# Nanobody variants against a bacterial Roadblock/LAMTOR2 domain-containing protein

Target sequence: MITDKKGEAAVSDIEQWANRITTSVDAQMAASVYYDEDSSTYVLRLAKGNRVLLFRLSEAQVQTREREEECEKTLRGKIKGLSS

Starting nanobody (VHH), numbered sequentially along the chain: QVQLQESGGGLVQAGGSLRLSCTTSGFTGQILRVSWFRQAPGEEREFVGAISLFDGNTYYADSVKGRFTISRDNAKNTFYLQMNSLKTEDTAVYYCAASPFVLLDHSIRGEYWYWGQGTQVTVSS

Predicted starting complex, target first:
């Protein structure tokens, strides 16, 4: 699993996970993460140059061991979309 | 395929109002920004305003702030540009455009991948 923490406390873990994968594909990309209390989701922000992609992962997605591969596939798809 | 088509242009007297529509298809969640641009004869296309499809926030060029409003209908396939207190300087062909990205500089035309064909707005004195 990406994290065993909840809410804001998990942001650092998710950001480290996202940056590890993002920079392994494209060193010119950066990832940042914040917690959206209103929707109980994490907003992932991928940036390269003028372009920003935003997408969401739920608390269940990031806390469930069986779903880590799903989350990584989602992130890698967004990385590819940002580069195209 | 993502497609956009503008409508609602026409002739209007200065001080009047007009609402433009941008009808969209093929927005399968890939689009994060819809923007309006305009182009007067002999001029470059200039940014008018934008709406973020991620959070609904709107942004406007200084020349139109307080007079123009962008909105989206509940069916999510039409975007509107409400133009009030129109001036002769607002005369232009108006285009809607879409981008898959949230753009740090929303005025960069090359970041918009999809464009409508335009609708003429003419403001007479």
């Amino acid at each position: 699993m990406i994290t065993d923490k909840k809410g804001e406390a998990a942001v650092s873990d998710i950001e480290q996970w996202a940056n590890r994968i993002t920079t392994s594909v494209d060193a010119q990309m950066a990832a940042s993460v914040y917690y959206d209390e209103d929707s109980s989701t994490y907003v992932l922000r991928l940036a390269k140059g003028n372009r920003v992609l935003l997408f969401r992962l739920s608390e269940a997605q990031v806390q469930t061991r069986e779903r880590e591969e799903e989350c990584e596939k989602t992130l890698r798809g967004k990385i590819k979309g940002l580069s195209s | 395929q993502v497609q956009l088509q503008e409508s609602g242009g026409g002739l209007v007297q200065a001080g009047g109002s007009l609402r433009l529509s941008c009808t969209t298809s093929g927005f399968t969640g890939q689009i994060l920004r819809v923007s309006w641009f305009r182009q007067a004869p002999g001029e470059e296309r200039e940014f008018v305003g934008a709406i973020s499809l991620f959070d609904g926030n709107t942004y406007y060029a200084d020349s139109v702030k307080g007079r123009f409003t962008i909105s989206r209908d509940n069916a999510k396939n039409t975007f509107y540009l409400q133009m009030n207190s129109l001036k002769t300087e607002d005369t232009a062909v108006y285009y809607c455009a879409a981008s898959p990205f949230v753009l740090l500089d929303h005025s960069i035309r090359g970041e918009y991948w999809y464009w409508g064909q335009g609708t003429q707005v003419t403001v007479s004195s």

All structures and outcomes here came from computational prediction, and none from an assay.

## Step 1: E111Q

The starting nanobody served as the first template, the best design so far. Its CDR3 residue E111, changed here to glutamine, made a hydrogen bond to target N50 and a salt bridge with target R51. Versus the template, E111Q was predicted to bind far worse.

The variant could not be placed reliably on the target. Glutamine keeps the size of glutamate and can still form hydrogen bonds, so the likely cost was the missing negative charge opposite R51.

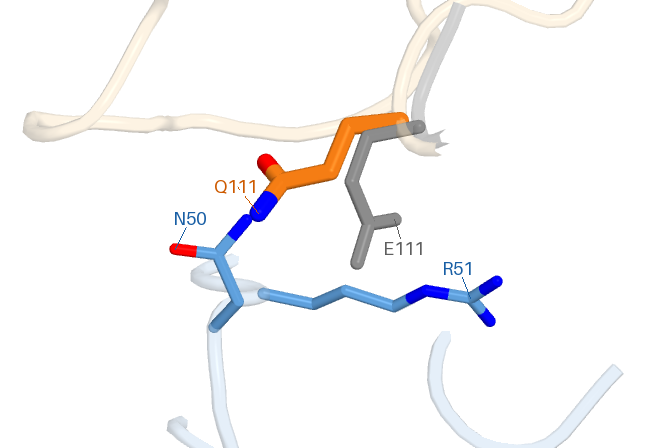
E111Q overlaid on the template's pose near target N50 and R51, with the old side chain in gray, the new one in orange and target residues in blue. The close-ups each come from a single predicted structure, whose polar contacts are dashed; the text goes by what most predictions agree on, which may be fewer bonds.

## Step 2: L104N

Asparagine replaced L104 in CDR3, which lay against target N50 and V52 and hydrogen-bonded to N50 through its backbone. The binder bearing L104N underperformed the template in predicted binding.

No dependable bound structure emerged. Asparagine could in principle make the same backbone bonds, which suggested that the trouble was a polar amide taking the place of a hydrocarbon beside V52.

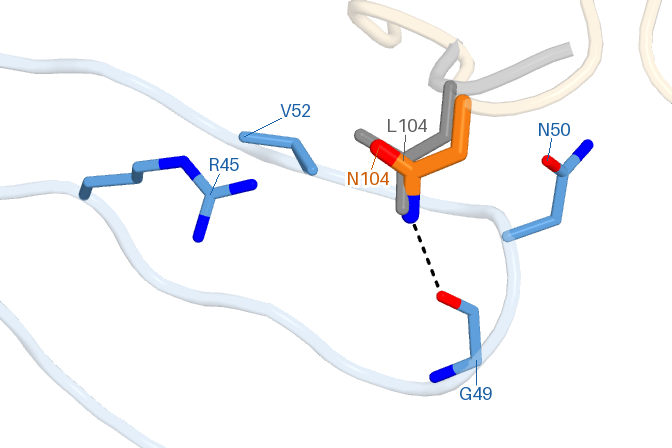
L104N with target R45, G49, N50 and V52.

## Step 3: F54V

F54 in CDR2, whose ring rested on the target strand residues V43, L54 and R56, was changed to valine. Judged against the template, the F54V variant's modelled hold on the target was far looser.

Its position on the target was uncertain. Valine is hydrophobic but short, and it probably could not span the surface that the ring had covered.

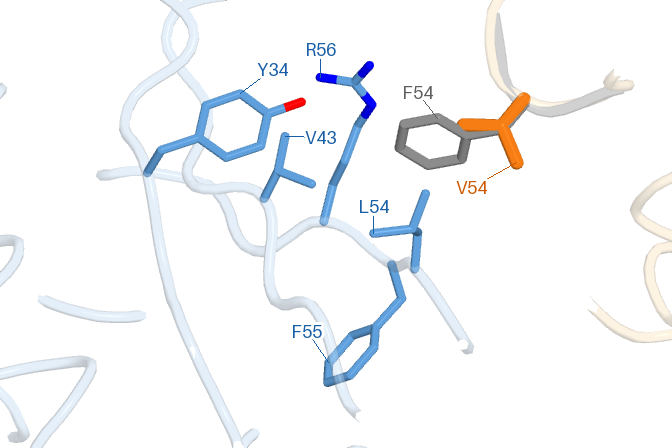
F54V overlaid on the template's pose, with target Y34, V43, L54, F55 and R56.

## Step 4: W113Y

Tyrosine replaced W113, a CDR3 residue that only grazed target R51 and S84. The computed outcome for binding was essentially no change, and the template kept its tryptophan.

Y113 still brushed R51 but no longer reached S84. The position seemed peripheral enough for either aromatic side chain to serve.

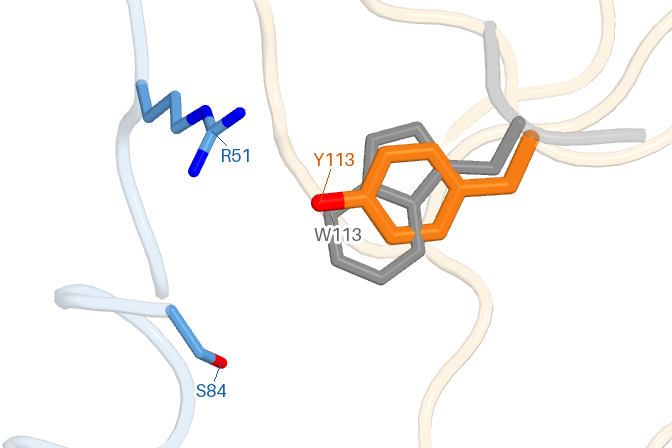
W113Y with target R51 and S84.

## Step 5: L104E

This change put glutamate at binder position 104, where leucine had side-chain contact with target N50 and V52 and backbone hydrogen bonds to N50. The L104E variant's predicted affinity was far lower than the template's.

The complex was too uncertain for new contacts to be read. A carboxylate is more costly to strip of water than an amide, which may be why glutamate fared even worse than asparagine next to the nonpolar V52.

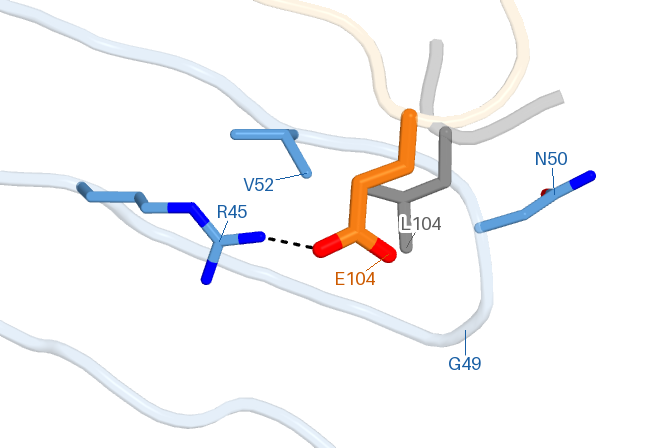
L104E with target R45, G49, N50 and V52.

## Step 6: F101E

F101 in CDR3 was changed to glutamate. Its ring had nestled among the target's strand residues R51 and L53 and helix residue L82. F101E was a loser for predicted binding, by a wide margin.

No convincing binding mode was found. An acid might have paired with R51, but the two leucines make this site largely hydrophobic, and losing the ring probably outweighed any attraction between charges.

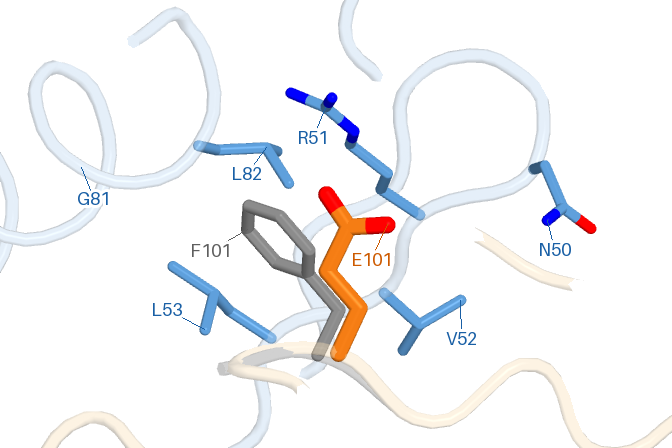
F101E overlaid on the template's pose, with target N50, R51, V52, L53, G81 and L82.

## Step 7: L32I

L32 in CDR1, which leaned on target L53, was changed to its isomer isoleucine. Versus the template, L32I was expected to bind far worse.

The variant had no well-defined placement, so contacts could not explain so large an effect. Isoleucine branches closer to the backbone than leucine and may have disturbed the shape of CDR1.

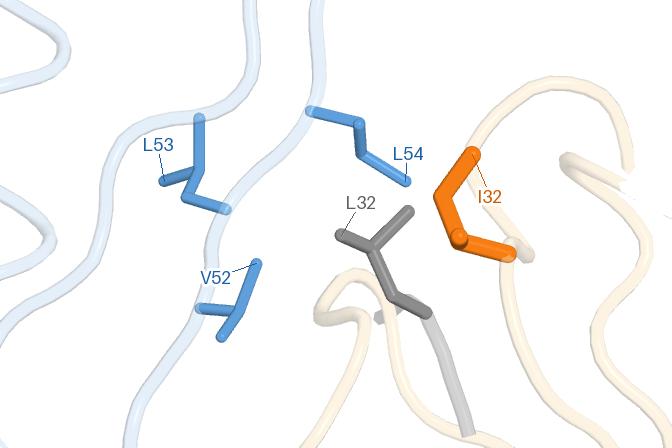
L32I with target V52, L53 and L54.

## Step 8: F54W

Tryptophan replaced binder F54, the CDR2 ring lying over target V43, L54 and R56. The binder bearing F54W outperformed the template in the prediction and became the new template.

W54 kept those neighbors and also reached target F55. Taken with the valine result, this suggested that the patch rewarded a broad aromatic face, which can cover both hydrophobic residues and the long side chain of an arginine.

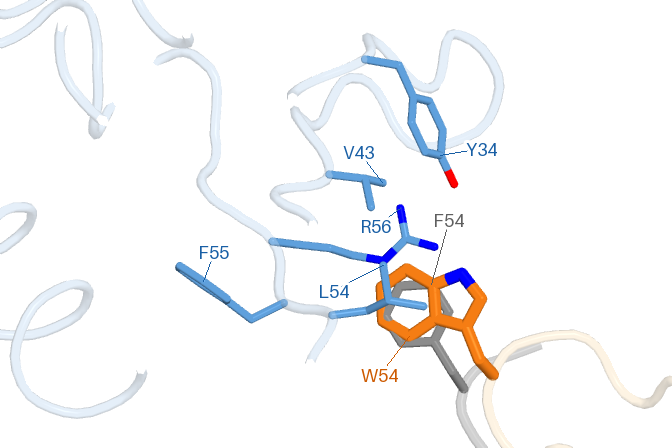
F54W with target Y34, V43, L54, F55 and R56.

## Step 9: L32N

On the template carrying F54W, asparagine replaced binder L32, which still sat against target L53. The L32N variant's computed hold on the target was far looser than the template's, and leucine stayed.

No trustworthy complex was obtained. In this version of CDR1, leucine may have been needed to support the loop or its contact with L53, though there were no new contacts to confirm that.

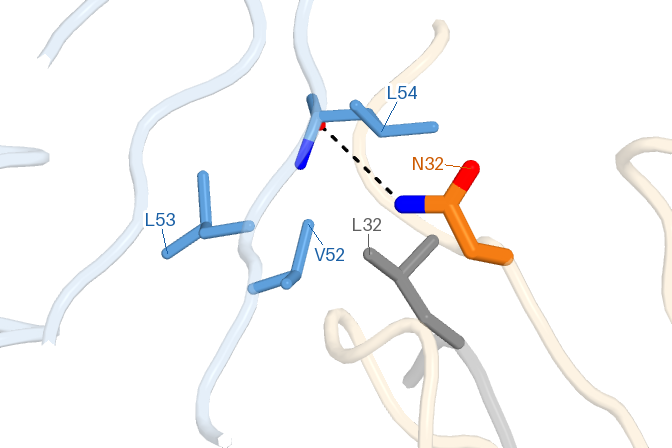
L32N with target V52, L53 and L54.

## Step 10: L104I

Binder L104, which touched target N50 and V52 and bonded to N50 through its backbone, was changed to isoleucine. The outcome for predicted binding was about the same, so the change was not carried forward.

I104 reproduced both the packing and the backbone hydrogen bonds. Since asparagine and glutamate had each done harm, hydrophobic character appeared to matter more here than the exact branching.

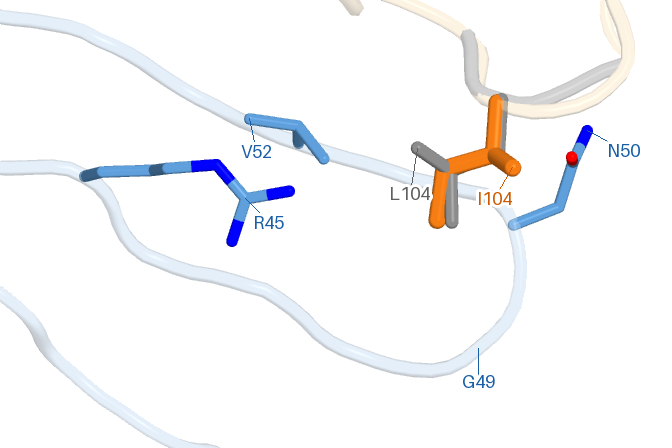
L104I with target R45, G49, N50 and V52.

## Step 11: E111R

Arginine replaced binder E111, the hydrogen-bond partner of target N50 and salt-bridge partner of target R51. Compared with that of the template, the E111R variant's modelled affinity was far lower.

Its bound arrangement remained unresolved. The change presumably turned attraction to R51 into repulsion, and together with E111Q it pointed to a need for negative charge at this position.

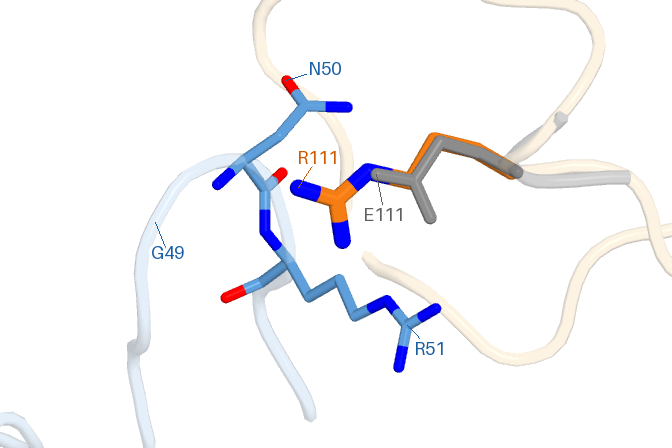
E111R overlaid on the template's pose, with target G49, N50 and R51.

## Step 12: R33T

R33 in CDR1, which had no consistent contact with the target, was changed to threonine. R33T was a winner for predicted binding and joined F54W in the template.

T33 made no lasting contact either, but CDR3 gained packing: binder V102 now met target L54, and binder E111 lay against target R51. The benefit was therefore probably indirect. Removing a long, positively charged side chain may have let the loops settle closer to a target surface that carries several arginines of its own.

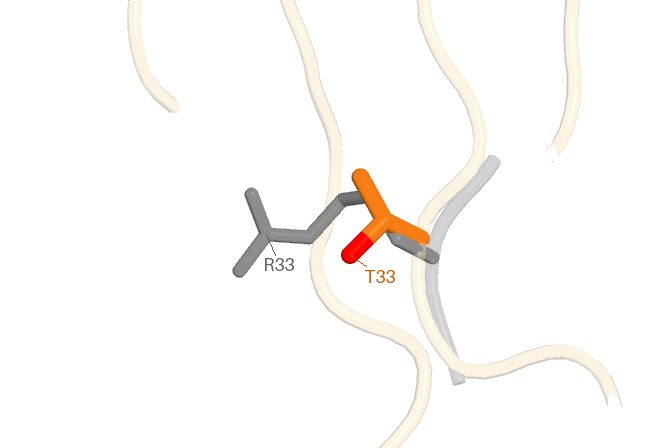
R33T, with no target residue near enough to be drawn.

## Step 13: F101Q

Glutamine replaced binder F101, which in this template contacted target R51, L53, G81 and L82. Versus the template, F101Q was computed to bind far worse.

The prediction did not settle on a reliable complex. Because a neutral amide failed as glutamate had, charge alone was unlikely to explain the earlier loss. Both changes removed a large nonpolar ring from between the target's strand and helix.

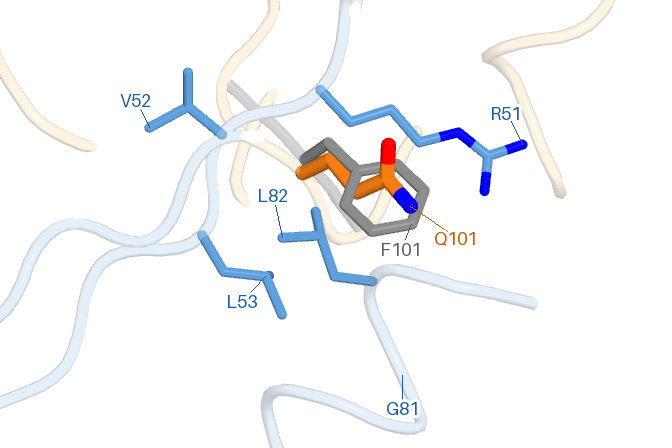
F101Q overlaid on the template's pose, with target R51, V52, L53, G81 and L82.

## Step 14: V102T

V102 in CDR3 was changed to threonine. The valine shared a backbone-to-backbone hydrogen bond with target V52 and fitted against target V52 and L54. The binder bearing V102T underperformed the template in modelled binding and was set aside.

T102 kept the hydrogen bond and the same neighbors, so no lost contact accounted for the decline. Threonine has nearly the shape of valine, with a hydroxyl in place of one methyl, and that polar group was probably ill suited to its two hydrophobic neighbors.

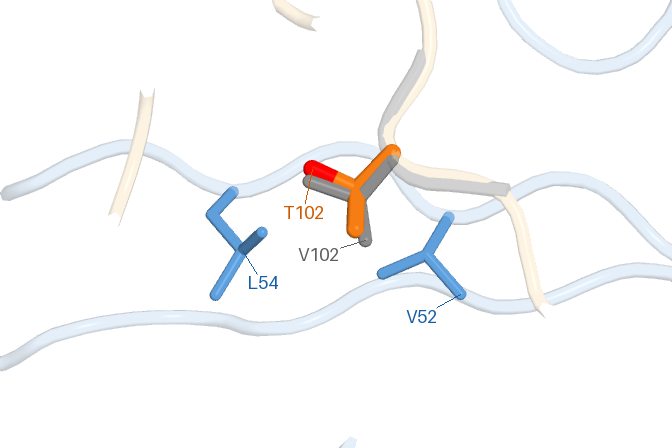
V102T with target V52 and L54.

## Step 15: L32N

Asparagine was tried at binder position 32 on the template now carrying R33T and F54W. Here L32 only skimmed target V52, L53 and L54. Judged against this template, the L32N variant's predicted hold was firmer, and the change was carried forward.

N32 touched L53 only lightly, and binder F101 lost its contact with target G81, so the contacts did not explain the gain. The same change had been very damaging in step 9, and the two templates differed only by R33T. With threonine next door, position 32 may have become less engaged with the target and more exposed to water, where a small polar residue would suit it.

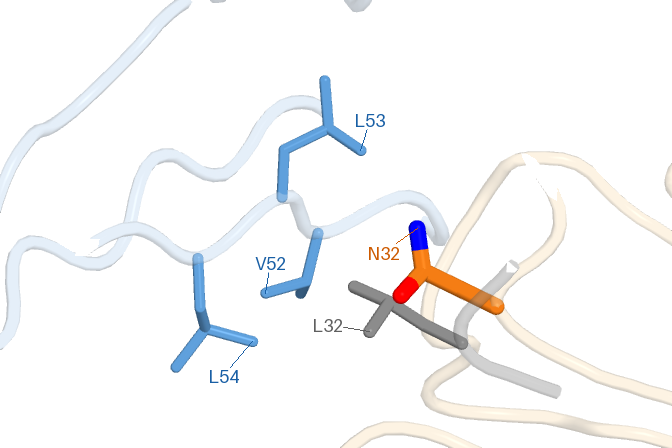
L32N beside target V52, L53 and L54.

## Step 16: N32Y

Tyrosine replaced binder N32, which had only a glancing contact with target L53. The outcome for predicted binding was a steep decline, and the template kept its asparagine.

Y32 lost the contact with L53 and made only a faint one with target K78. The bulky ring may not have fitted where asparagine had, and it appeared to find no useful packing elsewhere.

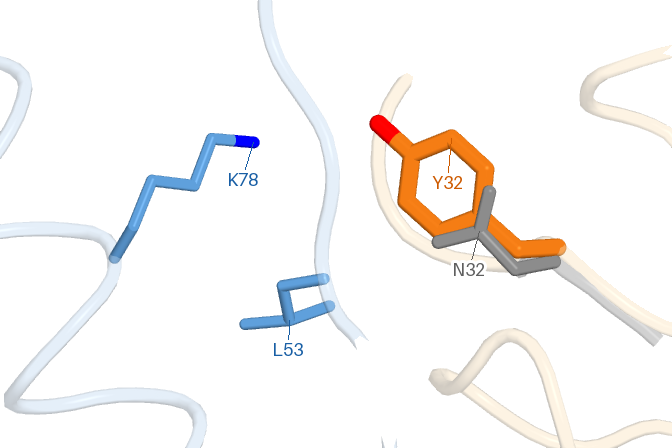
N32Y with target L53 and K78.

## The design with L32N, R33T and F54W

The best design of the series was the template from step 15, which was predicted to bind far better than the starting nanobody and had a confidently modelled interface.

Final sequence: QVQLQESGGGLVQAGGSLRLSCTTSGFTGQINTVSWFRQAPGEEREFVGAISLWDGNTYYADSVKGRFTISRDNAKNTFYLQMNSLKTEDTAVYYCAASPFVLLDHSIRGEYWYWGQGTQVTVSS

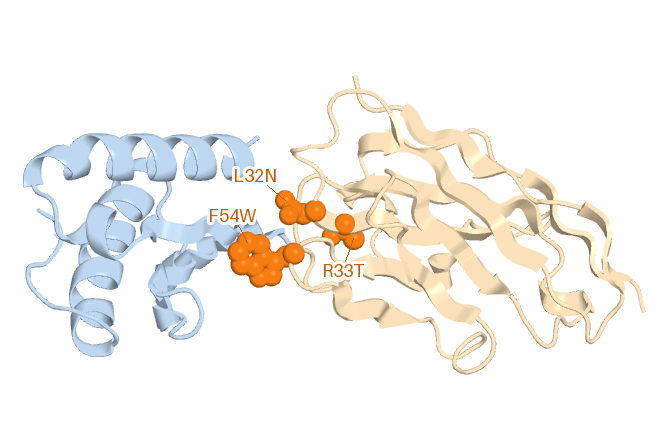
The whole final complex, with the target in pale blue, the binder in pale orange and the side chains changed by L32N, R33T and F54W as orange spheres.

## What the predictions favored

The predictions favored a binder that gripped the target from N50 to R56, mainly through CDR3. Binder V102 paired its backbone with that of target V52, while the backbones of binder L104 and D105 hydrogen-bonded to target N50.

Around those bonds, nonpolar side chains did best: phenylalanine at binder position 101 against target R51, L53 and L82, valine at 102 against target V52 and L54, and leucine or isoleucine at 104 against target N50 and V52. In CDR2, position 54 called for a large aromatic over target V43, L54 and R56, with tryptophan ahead of phenylalanine. Position 111 called for the negative charge of glutamate opposite target R51.

The changes to avoid in the binder were polar or charged residues at 101 and 104, a hydroxyl at 102, a small side chain at 54, and a neutral or positive residue at 111. Position 113, at the rim, accepted either tryptophan or tyrosine.

CDR1 seemed to matter mostly indirectly, and the predictions preferred N32 together with T33. Isoleucine and tyrosine at 32 each did badly on the template where they were tried, and asparagine helped only once R33 had been replaced. A change rejected on one template can therefore deserve another try after its neighbor has changed.